The site on this bacterial DUF2147 domain-containing protein posed a mixed chemical problem: its strands and loops placed leucine, isoleucine, valine and alanine among several lysines. A binder had to cover the nonpolar side chains while leaving the neighboring charges with water or a polar partner.

Target sequence: MKQKLFILGLLLSLTQHLFAQKPTDNFAGSYKTDDDGALIVISKTSNGFLGIDPAKRVVLKDIKFVDGQWKGLVYNPKKDLTAECELYLVGNKLKIVAHKGILTKTVYWEKL

Starting minibinder, 79 residues: SLRVKYKEDKKGNIVLTVTDEQTGNKLVIRVRKLKDEYKITAYINGKKVAVGYAKTRKEAMKKMKELVEAFIFFFVPNQ

Backbone model:
């Protein structure tokens, strides 16, 4: 199987999300992760956003508006592993499409 | 804990299996040596989730390592 599943998943994400993201999109706020319910606080920076966990570790980094999309890095401090990601506001949730190597996974964090 | 099984034949074909014993989540990576390249196919819990290609064995091994790290990142619980 080619990488069509990845491309199709990305296209479906974009069509579910009003077609254009904007540099004025605001991701700031408090969010609850879908796996363990951890509180992540996303704050605006001069060039985008960052996210911190309850232990004050940076778990969303270098989130910037690039070529019509909000892109950056998501970090798991317990595993010391990083993935590339895209962020979308979908209703009352933050949608994170994470990529690591040729593997992709989507998670949703609920805005508090 | 992770259980790892690795096999490589004389033709350069590889099967790597990684199982998270706590959840039962399982990654299977199959590398097939082709004439001028390697085809890397990944399965999670029996479902094909990715296909990739590499020109050299070294690049194929790197893609396998990245797949294992991604499996750990996405499919292995923190505690």
């Amino acid at each position: 199987m080619k990488q069509k599943l990845f491309i199709l998943g990305l296209l479906l994400s974009l069509t579910q999300h009003l077609f254009a993201q904007k540099p004025t999109d605001n991701f700031a706020g408090s969010y609850k992760t879908d796996d363990d319910g951890a509180l992540i606080v996303i704050s605006k920076t001069s060039n985008g956003f960052l996210g911190i966990d309850p232990a004050k570790r940076v778990v969303l980094k270098d989130i910037k508006f690039v070529d019509g999309q909000w892109k950056g890095l998501v970090y798991n401090p317990k595993k010391d592993l990083t993935a590339e990601c895209e962020l979308y506001l979908v209703g009352n949730k933050l949608k994170i499409v994470a990529h690591k190597g040729i593997l992709t996974k989507t998670v949703y964090w609920e805005k508090l | 804990s992770l259980r790892v099984k690795y096999k490589e034949d004389k033709k350069g074909n590889i099967v790597l299996t990684v199982t998270d014993e706590q959840t039962g989540n399982k990654l299977v990576i199959r590398v097939r040596k082709l004439k001028d390249e390697y085809k890397i196919t990944a399965y999670i819990n029996g479902k094909k989730v990715a296909v990739g290609y590499a020109k050299t064995r070294k690049e194929a091994m790197k893609k396998m390592k990245e797949l294992v790290e991604a499996f750990i990142f996405f499919f292995v619980p923190n505690q």

All structures and binding effects here came from model predictions, and experiments might show something different.

In the starting model, the binder's helix lay against the target's strands, with binder Phe73 near target Leu81 and binder Phe74 near target Leu103. The binder's fifth strand met target Ile102, and the loop after the helix ran past target Asn76, Lys78 and Lys79. Each mutant was made from and compared with the parent, meaning the best design up to that point.

Gly52→Asn, in the binder's fifth strand, left predicted binding essentially unchanged. Both glycine and asparagine only grazed target Ile102, so the added amide found no partner. Binder Leu67 picked up a contact with target Leu103, without evident benefit, and the parent was kept.

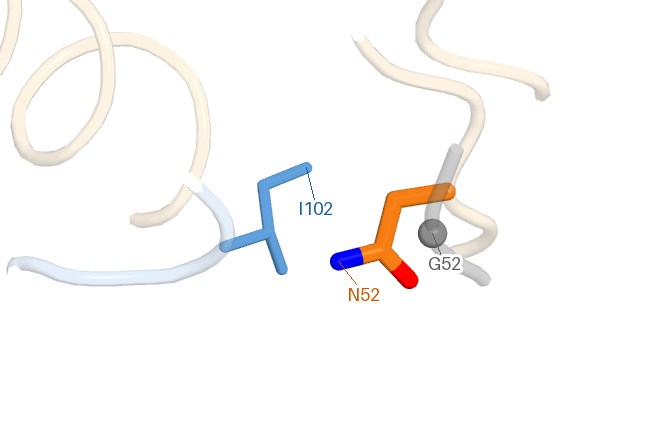
Gly52→Asn is shown beside target Ile102, with the old residue in gray, the new side chain in orange and the target in blue. Only one of the repeated predictions is pictured each time, with dashes for its possible hydrogen bonds; the discussion ignores those that don't recur across predictions.

Phe71→Ser, in the helix, was expected to hurt and was dropped. Phenylalanine had made only glancing contact with target Leu103, yet the serine mutant could not be placed reliably on the target. Direct contacts did not explain this; the ring may have supported the binder's own fold.

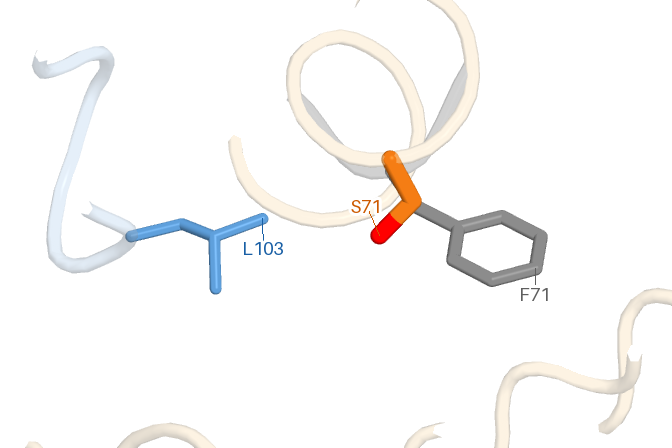
Phe71→Ser is shown with target Leu103.

With Lys5→Thr, in the first strand, the mutant scored level with the parent, which stayed. Neither side chain made a lasting contact with the target, consistent with a position outside the interface.

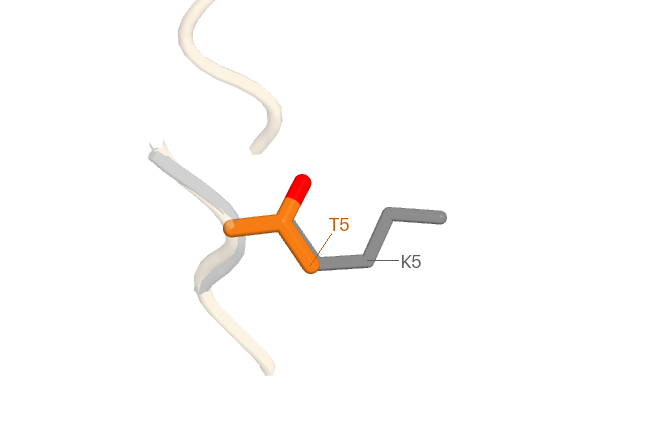
Lys5→Thr is shown with no target residue near enough to draw.

Val51→Gln in the fifth strand and Glu69→Phe in the helix were together predicted to be tolerated, though without gain. Position 51 skimmed target Ile102 either way. Glu69 had rested against target Leu81, whereas phenylalanine only brushed Leu81 and Lys100. Binder Leu67 gained contact with target Leu103, while binder Phe73 lost target Val74. Neither substitution was carried forward.

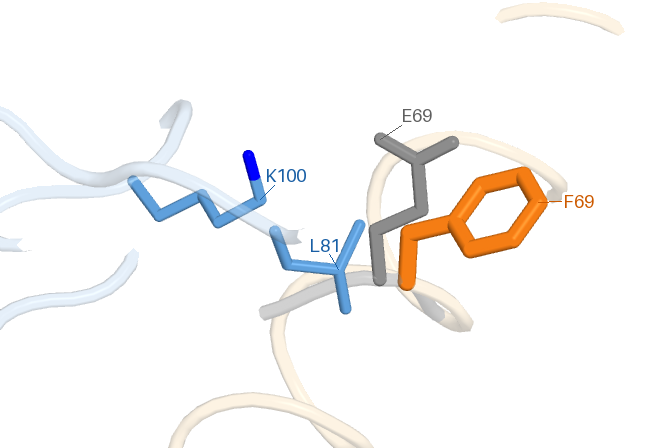
Glu69→Phe appears beside target Leu81 and Lys100.

Phe74→Tyr, in the helix, was predicted to be severely damaging and was discarded. Phenylalanine had nestled among target Ala98, Lys100, Leu103 and Lys105, with a backbone hydrogen bond to Lys105. Tyrosine gave no dependable bound structure. Its only addition is a hydroxyl, which probably would have had to shed water in a nonpolar space without finding a partner.

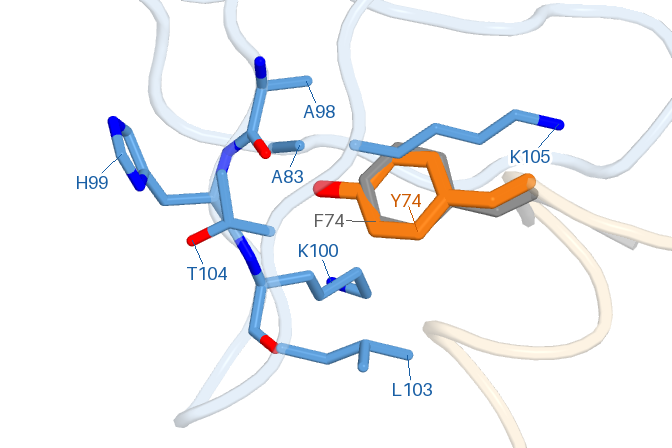
Phe74→Tyr is shown among target residues including Ala98, Lys100, Leu103 and Lys105.

Val76→Asp, in the loop after the helix, reduced predicted binding, so valine stayed. Its backbone had hydrogen-bonded to target Lys79, and the mutant's placement was uncertain. An acid near a lysine might look attractive, but aspartate may have changed the loop shape on which that bond depended.

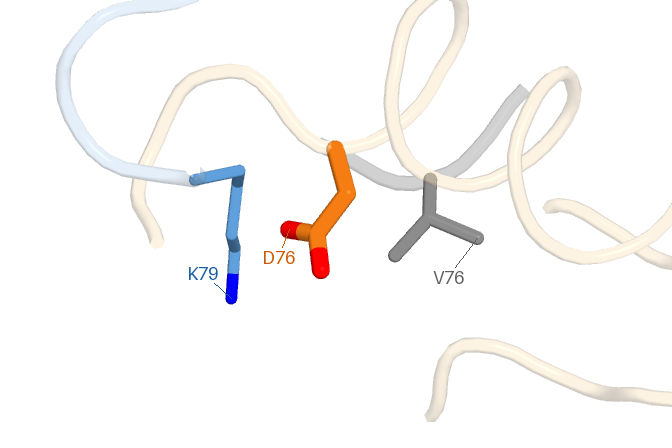
Val76→Asp is shown next to target Lys79.

The helix substitution Phe73→Asp was computed to be unfavorable and was not kept. The ring had covered target Val74, Asn76, Leu81, Thr82, Ala83 and Lys100, while the backbone bonded to Lys79. No convincing complex emerged with aspartate, whose short, charged side chain was presumably a poor cover for so much carbon-rich surface.

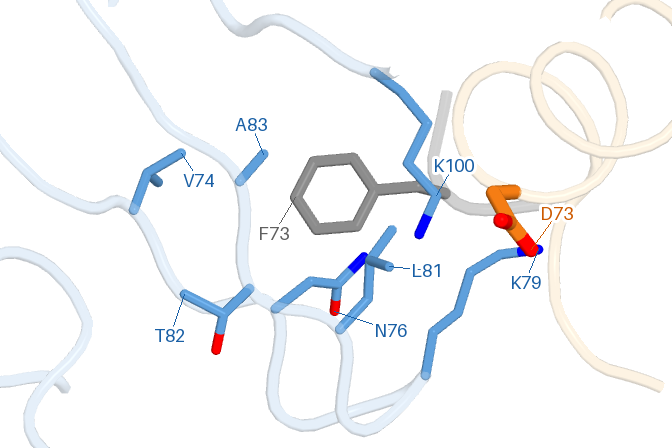
Phe73→Asp appears with target residues including Val74, Asn76, Leu81 and Ala83.

Predicted binding was about the same after Asn78→Asp, in the binder's terminal loop. Aspartate preserved the hydrogen bond to target Asn76 and the contact with target Lys78, and added a salt bridge to Lys79. Water competes well for exposed charges, which may explain why the new pair brought no gain. The parent was retained.

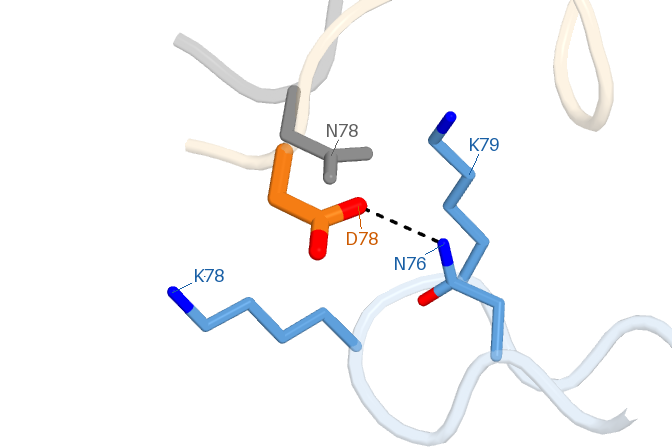
Asn78→Asp is shown with target Asn76, Lys78 and Lys79.

Phe74→Trp improved predicted binding, and this mutant became the parent. Tryptophan kept the packing against target Ala98, Lys100, Leu103 and Lys105 and reached Ala83, although the backbone bond to Lys105 disappeared. The larger ring plausibly filled the space more completely. Its neighbors also shifted: binder Ile40, Leu67 and Glu69 gained contacts with target Ile102, Leu103 and Lys100, respectively, while binder Phe73 lost target Ala83, Lys100 and its backbone bond to Lys79.

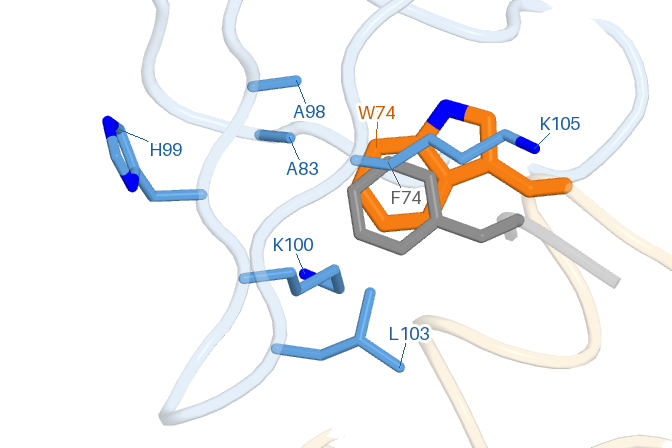
Phe74→Trp is shown among target Ala83, Ala98, His99, Lys100, Leu103 and Lys105.

A mutant combining Ala70→Tyr and Phe73→Leu in the helix scored far below the parent and was set aside. Ala70 had fitted against target Lys100 and Leu103, and Phe73 had spanned target Val74, Tyr75, Asn76, Leu81 and Thr82. The mutant had no trustworthy binding mode. Tyrosine may have crowded the interface, or leucine may have lacked reach, but the two effects could not be separated.

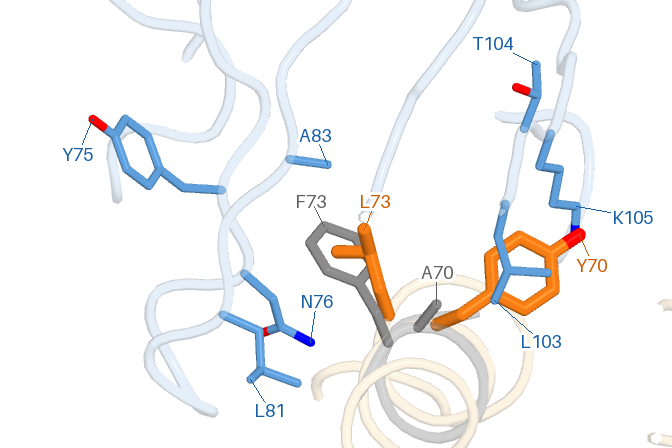
Ala70→Tyr and Phe73→Leu appear with target residues including Tyr75, Leu81, Leu103 and Lys105.

Phe75→Gly, at the end of the helix, was expected to hurt greatly. The ring had scarcely met target Lys105, so lost contact hardly accounted for the mutant's uncertain placement. Glycine tends to destabilize helices and may have loosened the turn holding binder Trp74. Phenylalanine was retained.

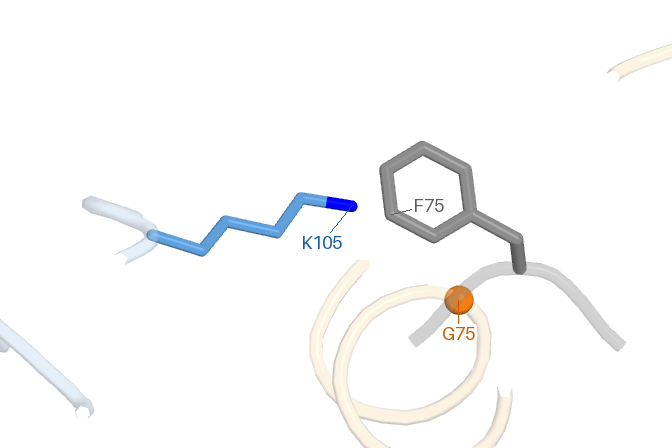
Phe75→Gly is shown near target Lys105.

Glu69→Phe, now made alone in the Trp74 parent, was computed to be strongly unfavorable and was dropped. Here glutamate lay against target Leu81 and Lys100 and formed a salt bridge with Lys100; with phenylalanine, the complex could not be modelled with confidence. The same substitution had been tolerated earlier, alongside Val51→Gln. The salt bridge, absent from the starting model, may have become important in the shifted interface, although an influence of Gln51 could not be excluded.

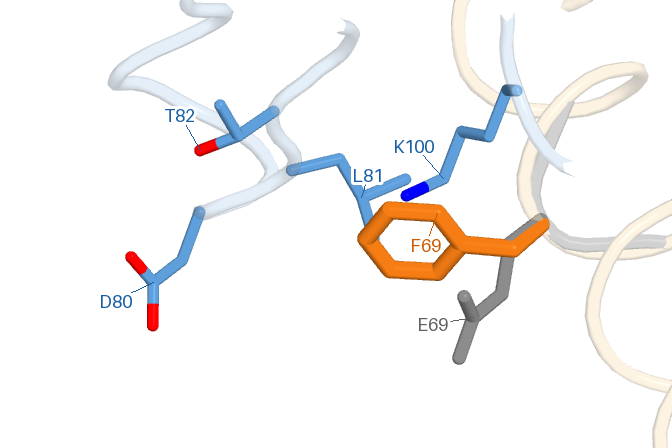
Glu69→Phe is overlaid on the parent's pose, beside target Asp80, Leu81, Thr82 and Lys100.

After Ala50→Leu, in the fifth strand, predicted binding was sharply reduced. Alanine's methyl group had sat directly against target Ile102, and no reliable arrangement was found with leucine. There was probably too little room for a larger side chain, even a nonpolar one, and alanine stayed.

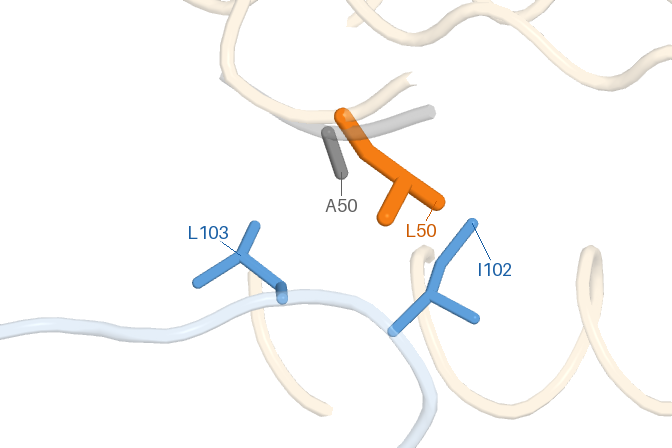
Ala50→Leu is superimposed on the parent's pose, with target Ile102 and Leu103.

Phe73→Met was predicted to be advantageous and was carried forward. Methionine maintained the contacts with target Val74, Tyr75, Asn76, Leu81 and Thr82 and added Ala83. Its flexible, nonpolar chain may have followed the surface beside binder Trp74 more closely than a rigid ring could.

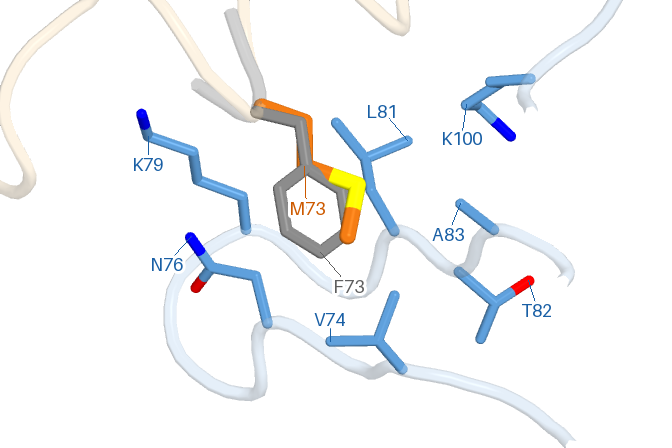
Phe73→Met appears among target residues including Val74, Asn76, Leu81, Thr82 and Ala83.

The Glu69→Arg mutant scored far below this new parent. Glutamate had still touched target Leu81 and paired with Lys100, whereas arginine left the binder without a well-defined position. Reversing the charge likely turned attraction to Lys100 into repulsion. Glutamate was kept.

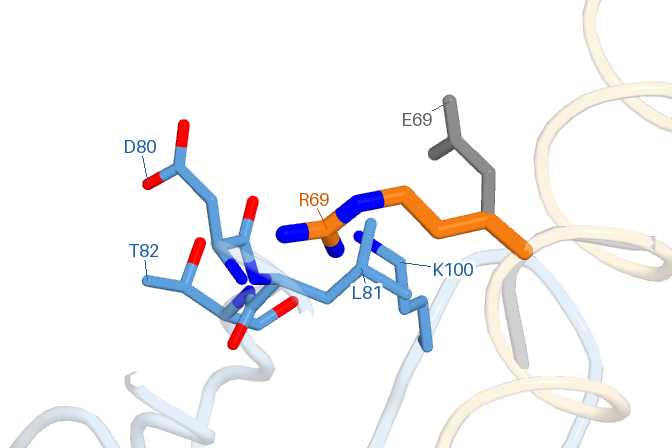
Glu69→Arg is laid onto the parent's pose, near target Asp80, Leu81, Thr82 and Lys100.

Val4→Ile in the first strand, together with Leu67→Thr in the helix, was expected to help, and both passed into the parent. Position 4 had no persistent target contact before or after. Threonine preserved leucine's packing against target Ile102 and Leu103 and added a hydrogen bond to the Ile102 backbone. Elsewhere, binder Ala42 gained target Ile102, binder Trp74 exchanged target Lys100 for His99 and Thr104, and binder Glu66 eased away from target Gly101. The new hydrogen bond was a plausible contributor, but neither substitution was tested alone.

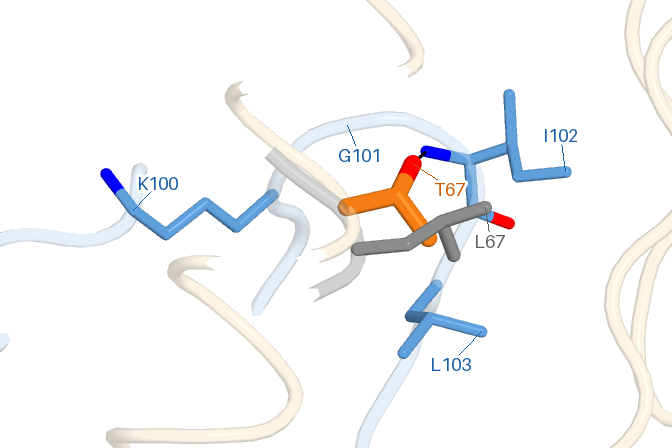
Leu67→Thr is shown with target Lys100, Gly101, Ile102 and Leu103.

The reversion Trp74→Phe left predicted binding about unchanged, and tryptophan stayed. Both rings contacted target Ala83, Ala98, Leu103, Thr104 and Lys105. Phenylalanine traded His99 for Lys100 and restored the backbone bond to Lys105, while binder Lys63 lost target Ile102. Unlike in the starting design, the smaller ring now reached Ala83 and Thr104, perhaps explaining why tryptophan's advantage had faded.

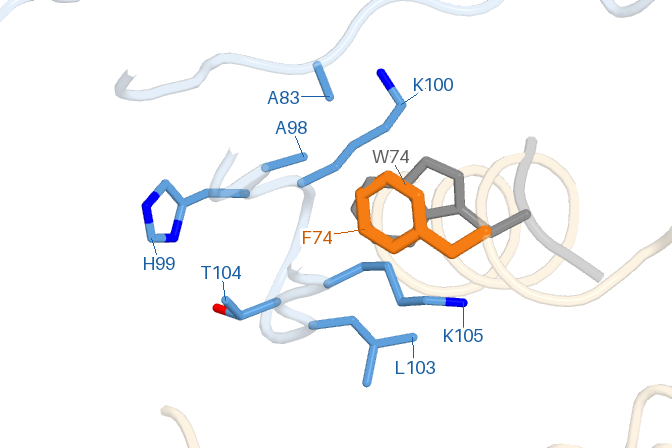
Trp74→Phe appears among target residues including Ala83, Ala98, Leu103, Thr104 and Lys105.

The helix pair Glu66→Ile and Met73→Arg was computed to be highly unfavorable and was not adopted. Isoleucine settled against target Lys100 and Gly101, which glutamate had only grazed. Arginine hydrogen-bonded to the backbone of target Lys79 and lay along Lys79 and Leu81, abandoning the rest of methionine's patch. Binder Trp74 gained target Leu81 and Lys100, but binder Glu69 lost its packing and salt bridge with Lys100, and binder Lys63 lost target Ile102. These losses probably outweighed the gains, though neither substitution could be blamed individually.

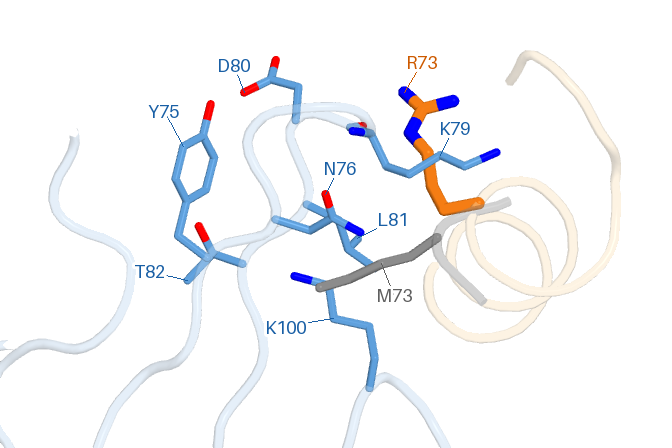
Met73→Arg is shown with target residues including Asn76, Lys79, Leu81 and Lys100.

The best design overall carried Val4→Ile, Leu67→Thr, Phe73→Met and Phe74→Trp. It scored far above the starting design, and its interface was predicted with confidence.

Final sequence: SLRIKYKEDKKGNIVLTVTDEQTGNKLVIRVRKLKDEYKITAYINGKKVAVGYAKTRKEAMKKMKETVEAFIMWFVPNQ

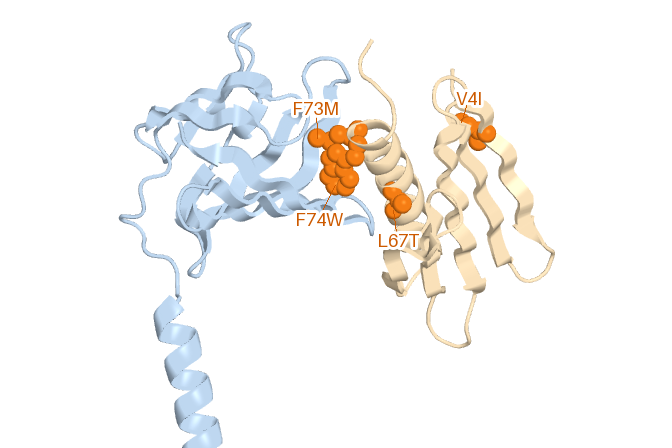
The whole final complex is shown with the target in pale blue, the binder in pale orange and the side chains that differ from the start as orange spheres.

The predictions favored a helix presenting large nonpolar side chains at binder positions 73 and 74. Methionine suited position 73 best among those tried, covering the patch around target Val74, Leu81 and Ala83, while mutants with a charge there fared poorly. Position 74 suited an aromatic ring without a hydroxyl, set among target Ala98, Leu103 and Lys105; tryptophan and phenylalanine were comparable in the final background.

Around that center, the models favored alanine at binder position 50, against target Ile102, and glutamate at 69 once it paired with target Lys100. Alanine at 70 and a threonine at 67 bonding to the target's backbone also belonged to the best design, although the evidence for each came from paired substitutions. The backbones of binder Ile72 and Val76 held target Lys79, and either asparagine or aspartate served at binder position 78.

The predictions argued against extra bulk at the close-fitting alanines, positive charge at 69, tyrosine at 74, and aspartate at 73 or 76 despite the nearby lysines. They also favored keeping binder Phe71 and Phe75, which hardly met the target but may have held the binding helix in shape.